The target is a helix-turn-helix domain-containing protein from Xanthomonas phaseoli, and the sequence used may represent a single domain of it. Its site combines a largely polar stretch from Glu28 to Arg39 with a second segment from Asp63 to Gln75, where a helix runs into a loop at Gly70.

Target sequence: MPSRPARARPPSKARLVFAANVKNARREQDLLQKDLHERTGLSLAYLSDVERGKANISIDNADLIARALGRPLHQLLNPCQQQLQTDPP

The binder is a 113-residue nanobody, numbered sequentially along its chain.

Starting sequence: DVQLVESGGGLVQPGGSLRLSCAASESLASINTIAWYRQGPGEQRELVAVITINGYINYADSVKGRFTISRDNAKNMVYLLMSNLRPEDTAVYYCNRGSRSPWGQGTQVTVSS

The two are predicted to dock like this:
């Protein structure tokens, strides 16, 4: 049997951190993905993919989402924010 | 739950200015984002401006350069300064945290000669 085709690379840790932090920040503020769509112009499907770690997001789009959530982009890339911990890793 | 109350609307001539106020019933410092929306006659409600606690601001293209959103956490107030008003700006204006929060009564802005 030939080896299976190369699988898609799993999402980077940074992408998964961003996805979780976006979802958590949105839910903390009681916002719908529709609210992010309206604030950013990004489609609902794309925003869903972002929150599920399925989107290879550009820095510019990540910054748009961060601005819509009232967070600096670097906070959304910080793993400590997922647990409301402020200590560095 | 936090309540947001809009005020400051009125009748104004084209080219005029108005400042709308959004008063929060709780400490505004605990509320990350506040947005202004408007709904014109027979139209759907649309986002006008958003301001976050860390000072990020975004405007709808139709109002950029004419409207200014600001927040004063010490007074629990968010403001919308509207300049160079046009008849197309006629609407009921609402402030809100997002689409899931209850809507207030709004404040009517009428731009008419």
């Amino acid at each position: 049997m030939p080896s299976r085709p190369a699988r898609a690379r799993p999402p980077s840790k940074a992408r998964l951190v961003f996805a979780a932090n976006v979802k958590n920040a949105r839910r903390e503020q009681d916002l719908l993905q529709k609210d992010l769509h309206e604030r950013t112009g990004l489609s609902l499907a794309y925003l869903s993919d972002v929150e599920r770690g399925k989107a290879n997001i550009s820095i510019d789009n990540a910054d748009l989402i961060a601005r819509a959530l009232g967070r600096p982009l670097h906070q959304l890339l910080n793993p400590c924010q997922q647990q409301l911990q402020t200590d560095p890793p | 739950d936090v309540q947001l109350v809009e005020s400051g609307g009125g009748l104004v001539q084209p080219g005029g200015s108005l400042r709308l106020s959004c008063a929060a019933s709780e400490s505004l410092a605990s509320i990350n984002t506040i947005a202004w929306y408007r709904q014109g006659p027979g139209e759907q409600r649309e986002l006008v401006a958003v301001i976050t606690i860390n000072g990020y601001i975004n405007y709808a293209d139709s109002v950029k350069g004419r409207f200014t959103i600001s927040r004063d956490n010490a007074k629990n107030m968010v403001y919308l300064l509207m300049s160079n008003l046009r008849p197309e700006d006629t609407a009921v204006y609402y402030c809100n945290r997002g689409s899931r929060s209850p809507w207030g009564q709004g404040t009517q802005v009428t731009v008419s000669s």

All structures described here are computed, and every gain, loss or lack of change is likewise an estimate with no measurement behind it. Each variant is built from and compared with the reference, meaning the best design up to that point, initially the starting nanobody.

Ser99Tyr + Arg100Asn scores far below the reference. In CDR3 of the starting design, Ser99 hydrogen-bonds to target Asp35, while Arg100 lies against target Leu32 and forms a salt bridge with Asp30. The variant has no reliably predicted pose. Replacing a small hydroxyl side chain with a bulky ring and removing a positive charge could each disturb this acidic patch, and their effects cannot be separated.

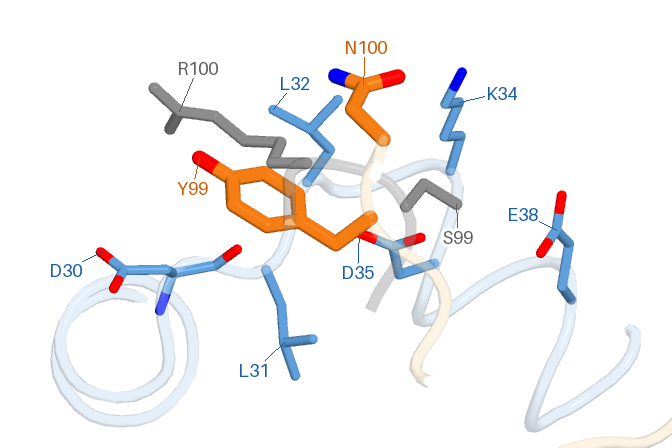
Ser99Tyr + Arg100Asn near target Asp30, Leu32 and Asp35, with old side chains in gray, new ones in orange and target residues in blue. Dashes in these pictures mark polar contacts in a single prediction; only those that persist from model to model count as bonds in the text.

Asn32Leu + Gly98Lys also falls below the reference. Asn32 in CDR1 rests against target Gln29, and Gly98 in CDR3 only grazes target Leu31, Asp35 and Arg39. Again no dependable pose emerges. Leucine may suit the polar glutamine poorly, or lysine may crowd a place that held no side chain.

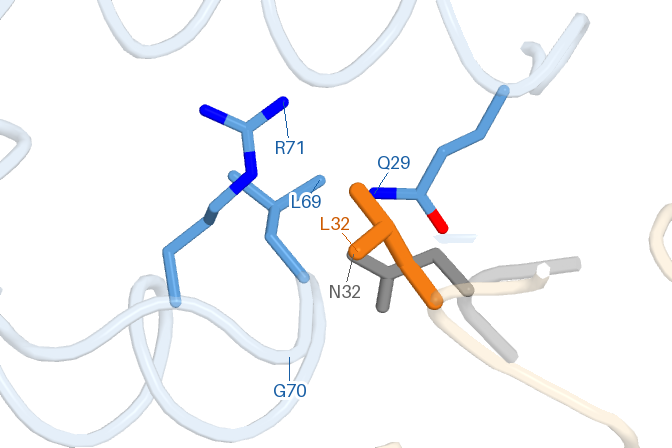
Asn32Leu, with target Gln29, Leu69, Gly70 and Arg71.

Asn32Lys + Thr33Ser scores far above the reference and replaces it. Lys32 keeps the contact with target Gln29 and reaches Asp30, whose charge complements its own. Ser33 retains the hydrogen bonds that threonine made to target Gln29 and Arg39, and now also nestles against Gln29.

The nanobody shifts, so that framework Tyr37 hydrogen-bonds to target Arg39 and Val50 in CDR2 meets target Ala68. It gives up the contacts of Thr52 with Gly70 and Tyr56 with Arg67, along with a backbone hydrogen bond from Arg97 to Arg39. The gain may reflect this reseating, and neither substitution can be credited alone.

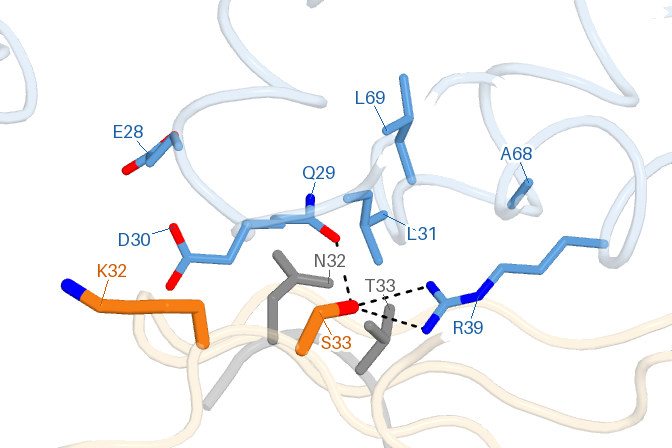
Asn32Lys + Thr33Ser, with target Gln29, Asp30, Leu31 and Arg39.

With Ile57Thr + Asn58Asp, the design scores below the new reference. In CDR2, Ile57 forms a backbone-to-backbone hydrogen bond with target Gly70, while Asn58 touches Arg67 and Gly70 and hydrogen-bonds to the backbone of Arg71. Thr57 has no persistent contact, and Asp58 keeps only Arg67. Binder Thr52 and Tyr59 also lose contacts. Aspartate lacks the amide donor of asparagine, which may help explain why CDR2 loosens from the target loop.

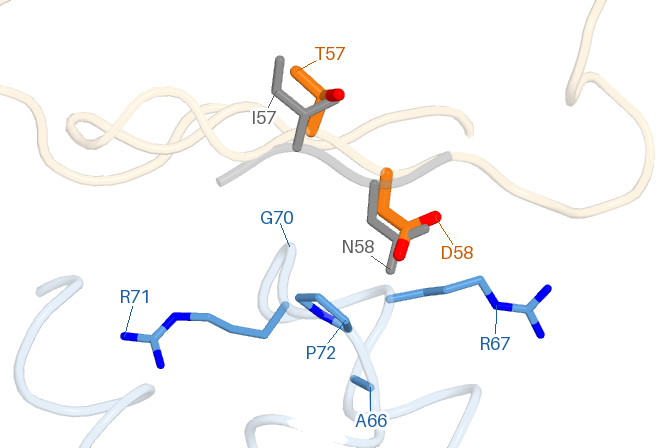
Ile57Thr + Asn58Asp, with target Arg67, Gly70 and Arg71.

Ser33Thr + Arg97Lys comes in below the reference. Thr33 still hydrogen-bonds to target Gln29 and Arg39, but leans on Leu69 in place of Gln29. In CDR3, where Arg97 only brushed the target, Lys97 gains a salt bridge with Asp30 and a backbone hydrogen bond to Arg39. These additions come in a different pose, which apparently fits less well overall.

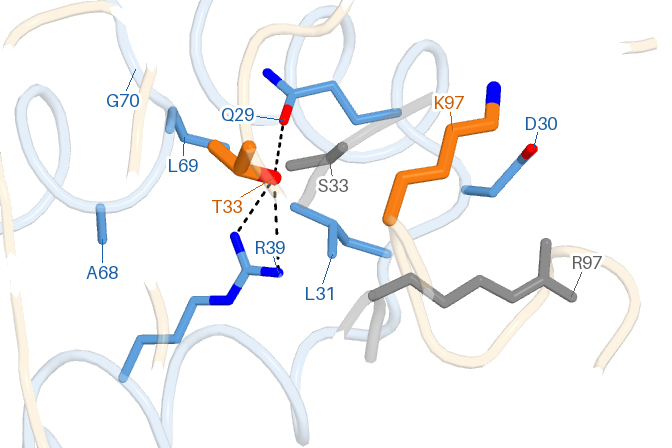
Ser33Thr + Arg97Lys, with target Gln29, Asp30, Arg39 and Leu69.

Ser33Thr + Asn58His likewise scores below the reference. Thr33 preserves the contacts of serine and adds target Leu31. His58 stays beside target Arg67 but loses Gly70 and the hydrogen bond to the Arg71 backbone. The contact of Val50 with Ala68 disappears too, as do the backbone hydrogen bonds of Ile57 and Tyr59. The losses cluster in CDR2, suggesting a poor fit for the histidine ring, although threonine may contribute.

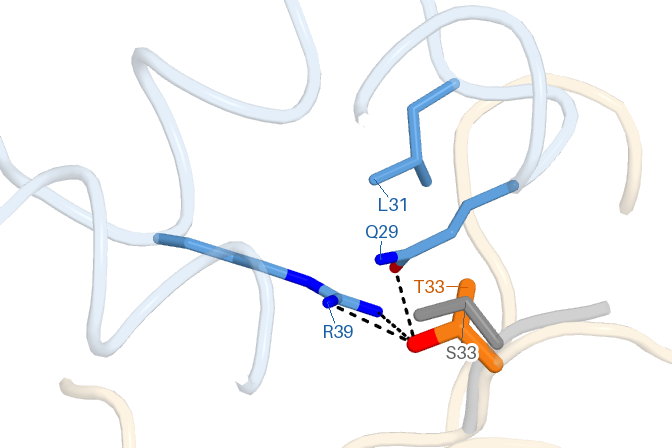
Ser33Thr, with target Gln29, Leu31 and Arg39.

Ile34Leu scores about level with the reference and is not kept. Either side chain at this CDR1 position makes only glancing contact with target Arg39, and neighbouring Ser33 picks up target Leu31. Exchanging similar hydrophobic residues with so little part in the interface appears to matter little.

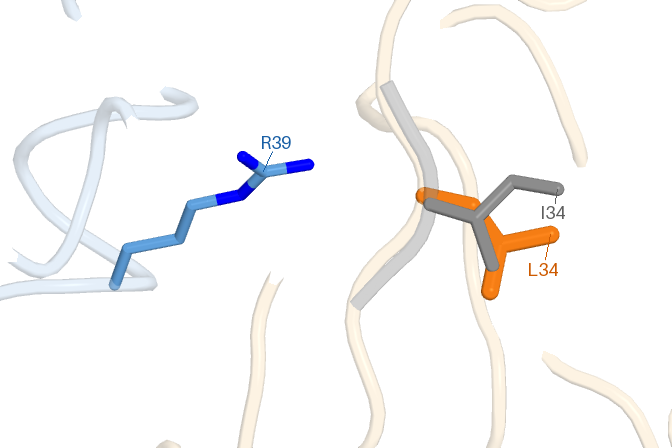
Ile34Leu, with target Arg39.

Tyr56Glu scores above the reference and is carried forward. Tyr56 in CDR2 lies against target Arg71 and Gln75 and hydrogen-bonds to the latter. Glu56 gives up Gln75 but stays against Arg71, now forming a salt bridge with it. Framework Asp61 gains a contact with target Arg67, while Tyr59 loses its backbone hydrogen bond to that residue. This single substitution suggests that a carboxylate serves the arginine-bearing loop better than an aromatic ring does.

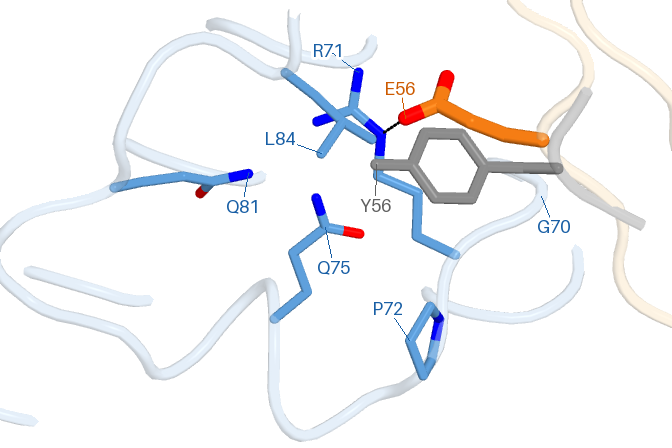
Tyr56Glu, with target Arg71, Pro72 and Gln75.

Val50Trp + Ile57His drops far below the updated reference. Val50 sits against target Ala68 and Gly70, whereas Trp50 spreads over Arg39, Arg67 and Ala68, and His57 lacks the backbone hydrogen bond to Gly70. The pose shifts and new contacts appear, including a salt bridge from Arg97 to target Asp30. However, Lys32 leaves Asp30, Ser33 no longer rests on Gln29, and Tyr37 loses its hydrogen bond to Arg39. The large indole plausibly forces the nanobody out of position, though the histidine may share responsibility.

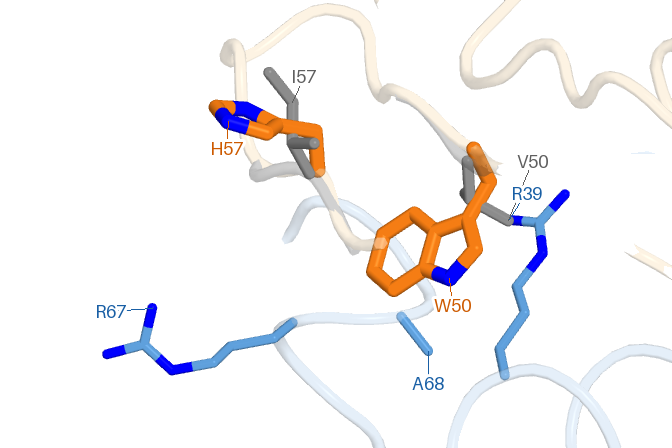
Val50Trp + Ile57His, with target Arg39, Arg67 and Ala68 and the old binder laid onto the new pose.

For Ser33Ala + Asn96Asp, the score is far below the reference. Ser33 hydrogen-bonds to target Gln29 and Arg39, whereas Asn96 in CDR3 scarcely reaches Arg39. The variant cannot be placed with confidence. Loss of the serine hydroxyl is a likely cause, but an effect of the new charge at position 96 is not excluded.

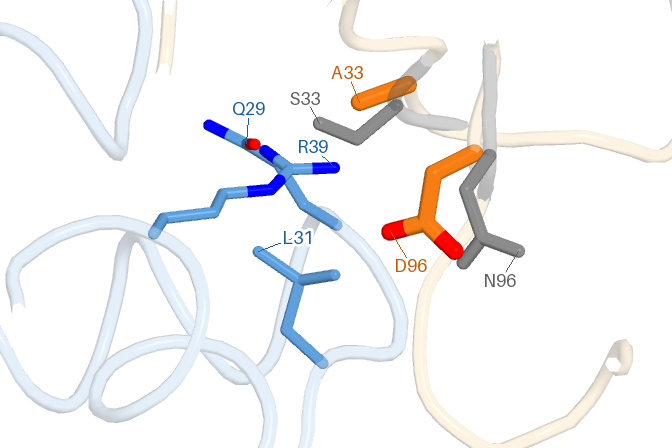
Ser33Ala + Asn96Asp laid onto the earlier design's pose, with target Gln29, Leu31 and Arg39.

Val50Tyr + Asn54Pro scores far below the reference. Tyr50 touches target Arg39 and Ala68 but loses Gly70. In CDR2, Pro54 meets Gly70, where Asn54 had no lasting contact. The pose moves much as it does with tryptophan, again separating Lys32 from target Asp30 and breaking the hydrogen bond between Tyr37 and target Arg39. This recurrence points to bulk at position 50, although proline could also reshape the loop.

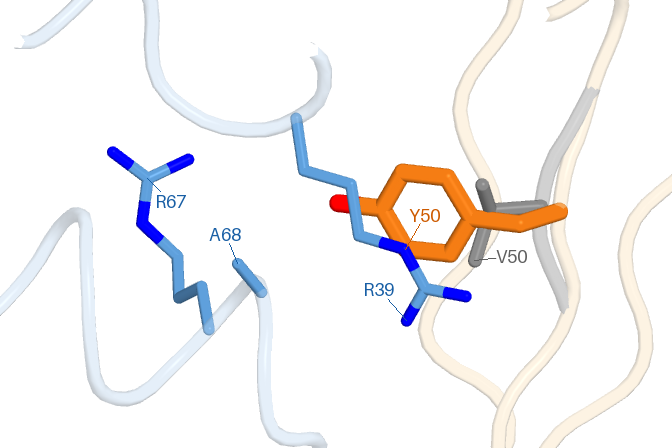
Val50Tyr, with target Arg39, Arg67 and Ala68 and the old binder laid onto the new pose.

Lys32His + Tyr59Glu lands far below the reference as well. His32 touches target Gln29 but not Asp30, and Glu59 in CDR2 loses the faint contact that tyrosine had with target Arg67. In the shifted pose, Asn54 gains a hydrogen bond to the Gly70 backbone, but those from Ser33 to Gln29 and from Tyr37 to Arg39 are lost. A shorter, mostly neutral histidine may be unable to hold CDR1 as lysine does, though the role of Glu59 is unresolved.

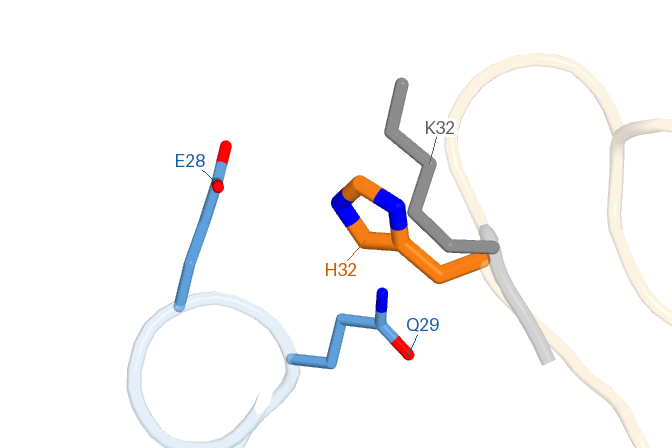
Lys32His, with target Glu28 and Gln29 and the old binder laid onto the new pose.

Ser33Asp + Asn58Asp scores far below the reference. It alters both the serine that hydrogen-bonds to target Gln29 and Arg39 and the asparagine that bonds to the Arg71 backbone, and no reliable pose results. Both new carboxylates would have arginines nearby, so charge complementarity alone seems insufficient where side chains make specific hydrogen bonds.

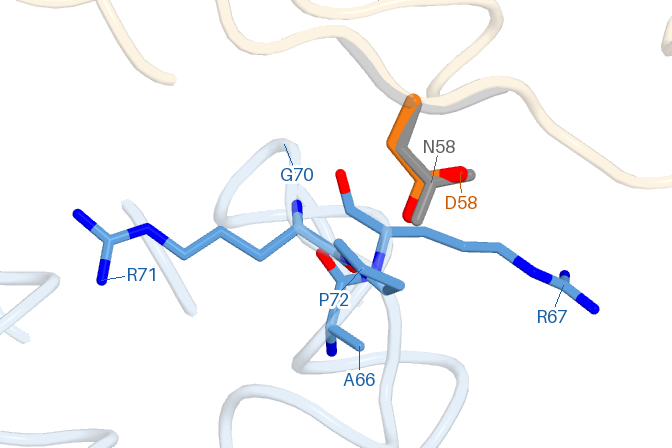
Asn58Asp, with target Arg67, Gly70 and Arg71 and the variant laid onto the earlier design's pose.

On its own, Ser99His scores far below the reference. Ser99 hydrogen-bonds to target Asp35 through both backbone and side chain, whereas His99 merely lies against Asp35 and Arg39. Framework Leu47 also loses contact with target Arg67. A small hydroxyl side chain probably lets CDR3 approach the carboxylate in a way that a ring cannot, consistent with the earlier variant containing Tyr99.

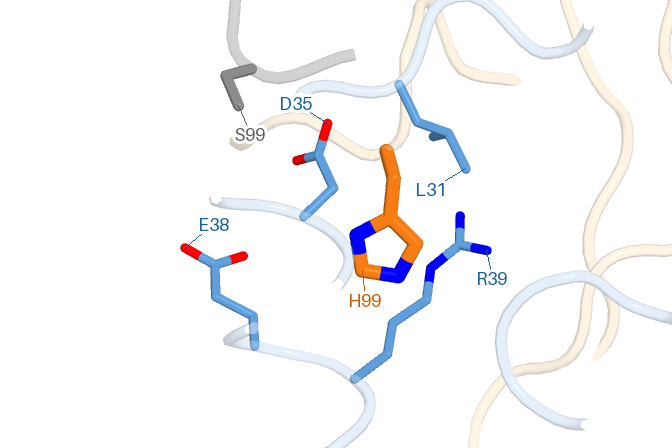
Ser99His, with target Asp35, Glu38 and Arg39 and the old binder laid onto the new pose.

Arg100His leaves the score essentially unchanged, and the reference stands. The salt bridge with target Asp30 dwindles to a marginal contact, while Asn54 gains a hydrogen bond to target Glu28. Either the new bond compensates or the salt bridge contributes little, perhaps because Lys32 also lies beside Asp30.

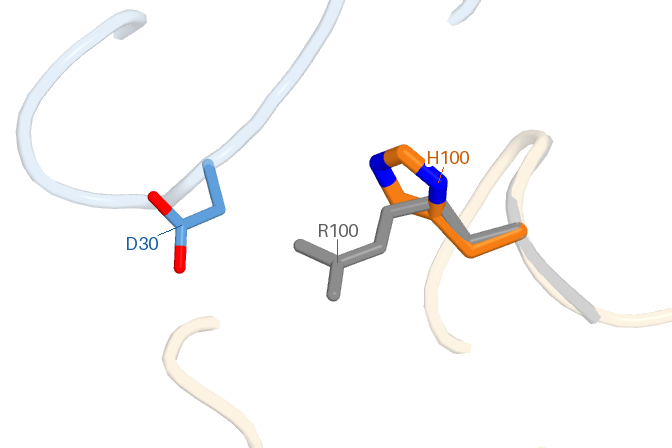
Arg100His, with target Asp30.

Val50Arg scores far below the reference. The compact valine against target Ala68 and Gly70 gives way to a long, charged side chain, and the prediction does not settle on a trustworthy pose. As with the aromatic replacements, size is a likely problem, here perhaps compounded by repulsion from target Arg39 and Arg67.

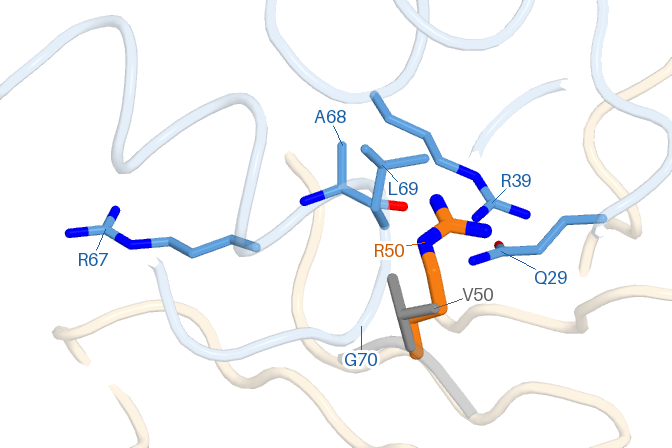
Val50Arg laid onto the earlier design's pose, with target Arg39, Arg67, Ala68 and Gly70.

The best design overall carries Asn32Lys + Thr33Ser + Tyr56Glu. It scores far above the starting nanobody, and its interface is predicted with confidence.

Final sequence: DVQLVESGGGLVQPGGSLRLSCAASESLASIKSIAWYRQGPGEQRELVAVITINGEINYADSVKGRFTISRDNAKNMVYLLMSNLRPEDTAVYYCNRGSRSPWGQGTQVTVSS

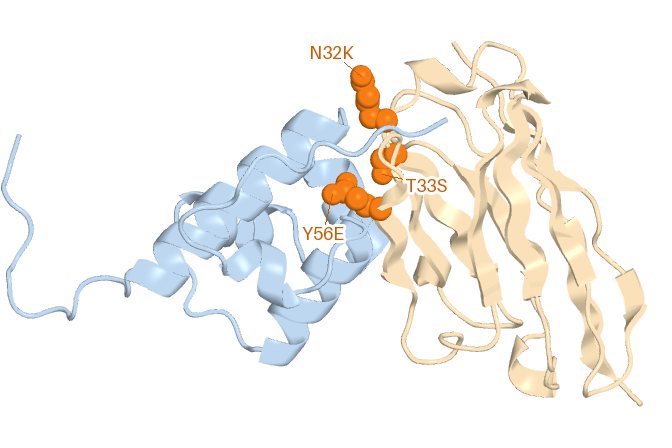
The whole final complex, with the target in pale blue, the binder in pale orange and side chains that differ from the start as orange spheres.

For this target, the predictions favor small hydrogen-bonding side chains at the centre of the interface and complementary charges around it. In CDR1 they favor Lys32 beside target Asp30 together with Ser33 bonded to Gln29 and Arg39, a pair whose benefit is established only jointly. In CDR2 they favor a compact hydrophobic Val50 against target Ala68 and Gly70, an acidic Glu56 opposite Arg71, and retention of Ile57 and the neutral amide of Asn58 along the backbone of the Gly70 loop. In CDR3 they favor Ser99 at target Asp35, while position 100 tolerates histidine.

The modelled interface also draws on framework residues that are not varied: Tyr37 and Leu47 at target Arg39, Arg45 and Trp103 at Glu38, and Asp61, which pairs with Arg67 despite lying near the like-charged Asp63. The predictions argue against bulky side chains at positions 50 and 99, against removing the hydroxyl at 33 or the amide at 58, and against accepting new contacts at the price of displacing CDR1 and Tyr37.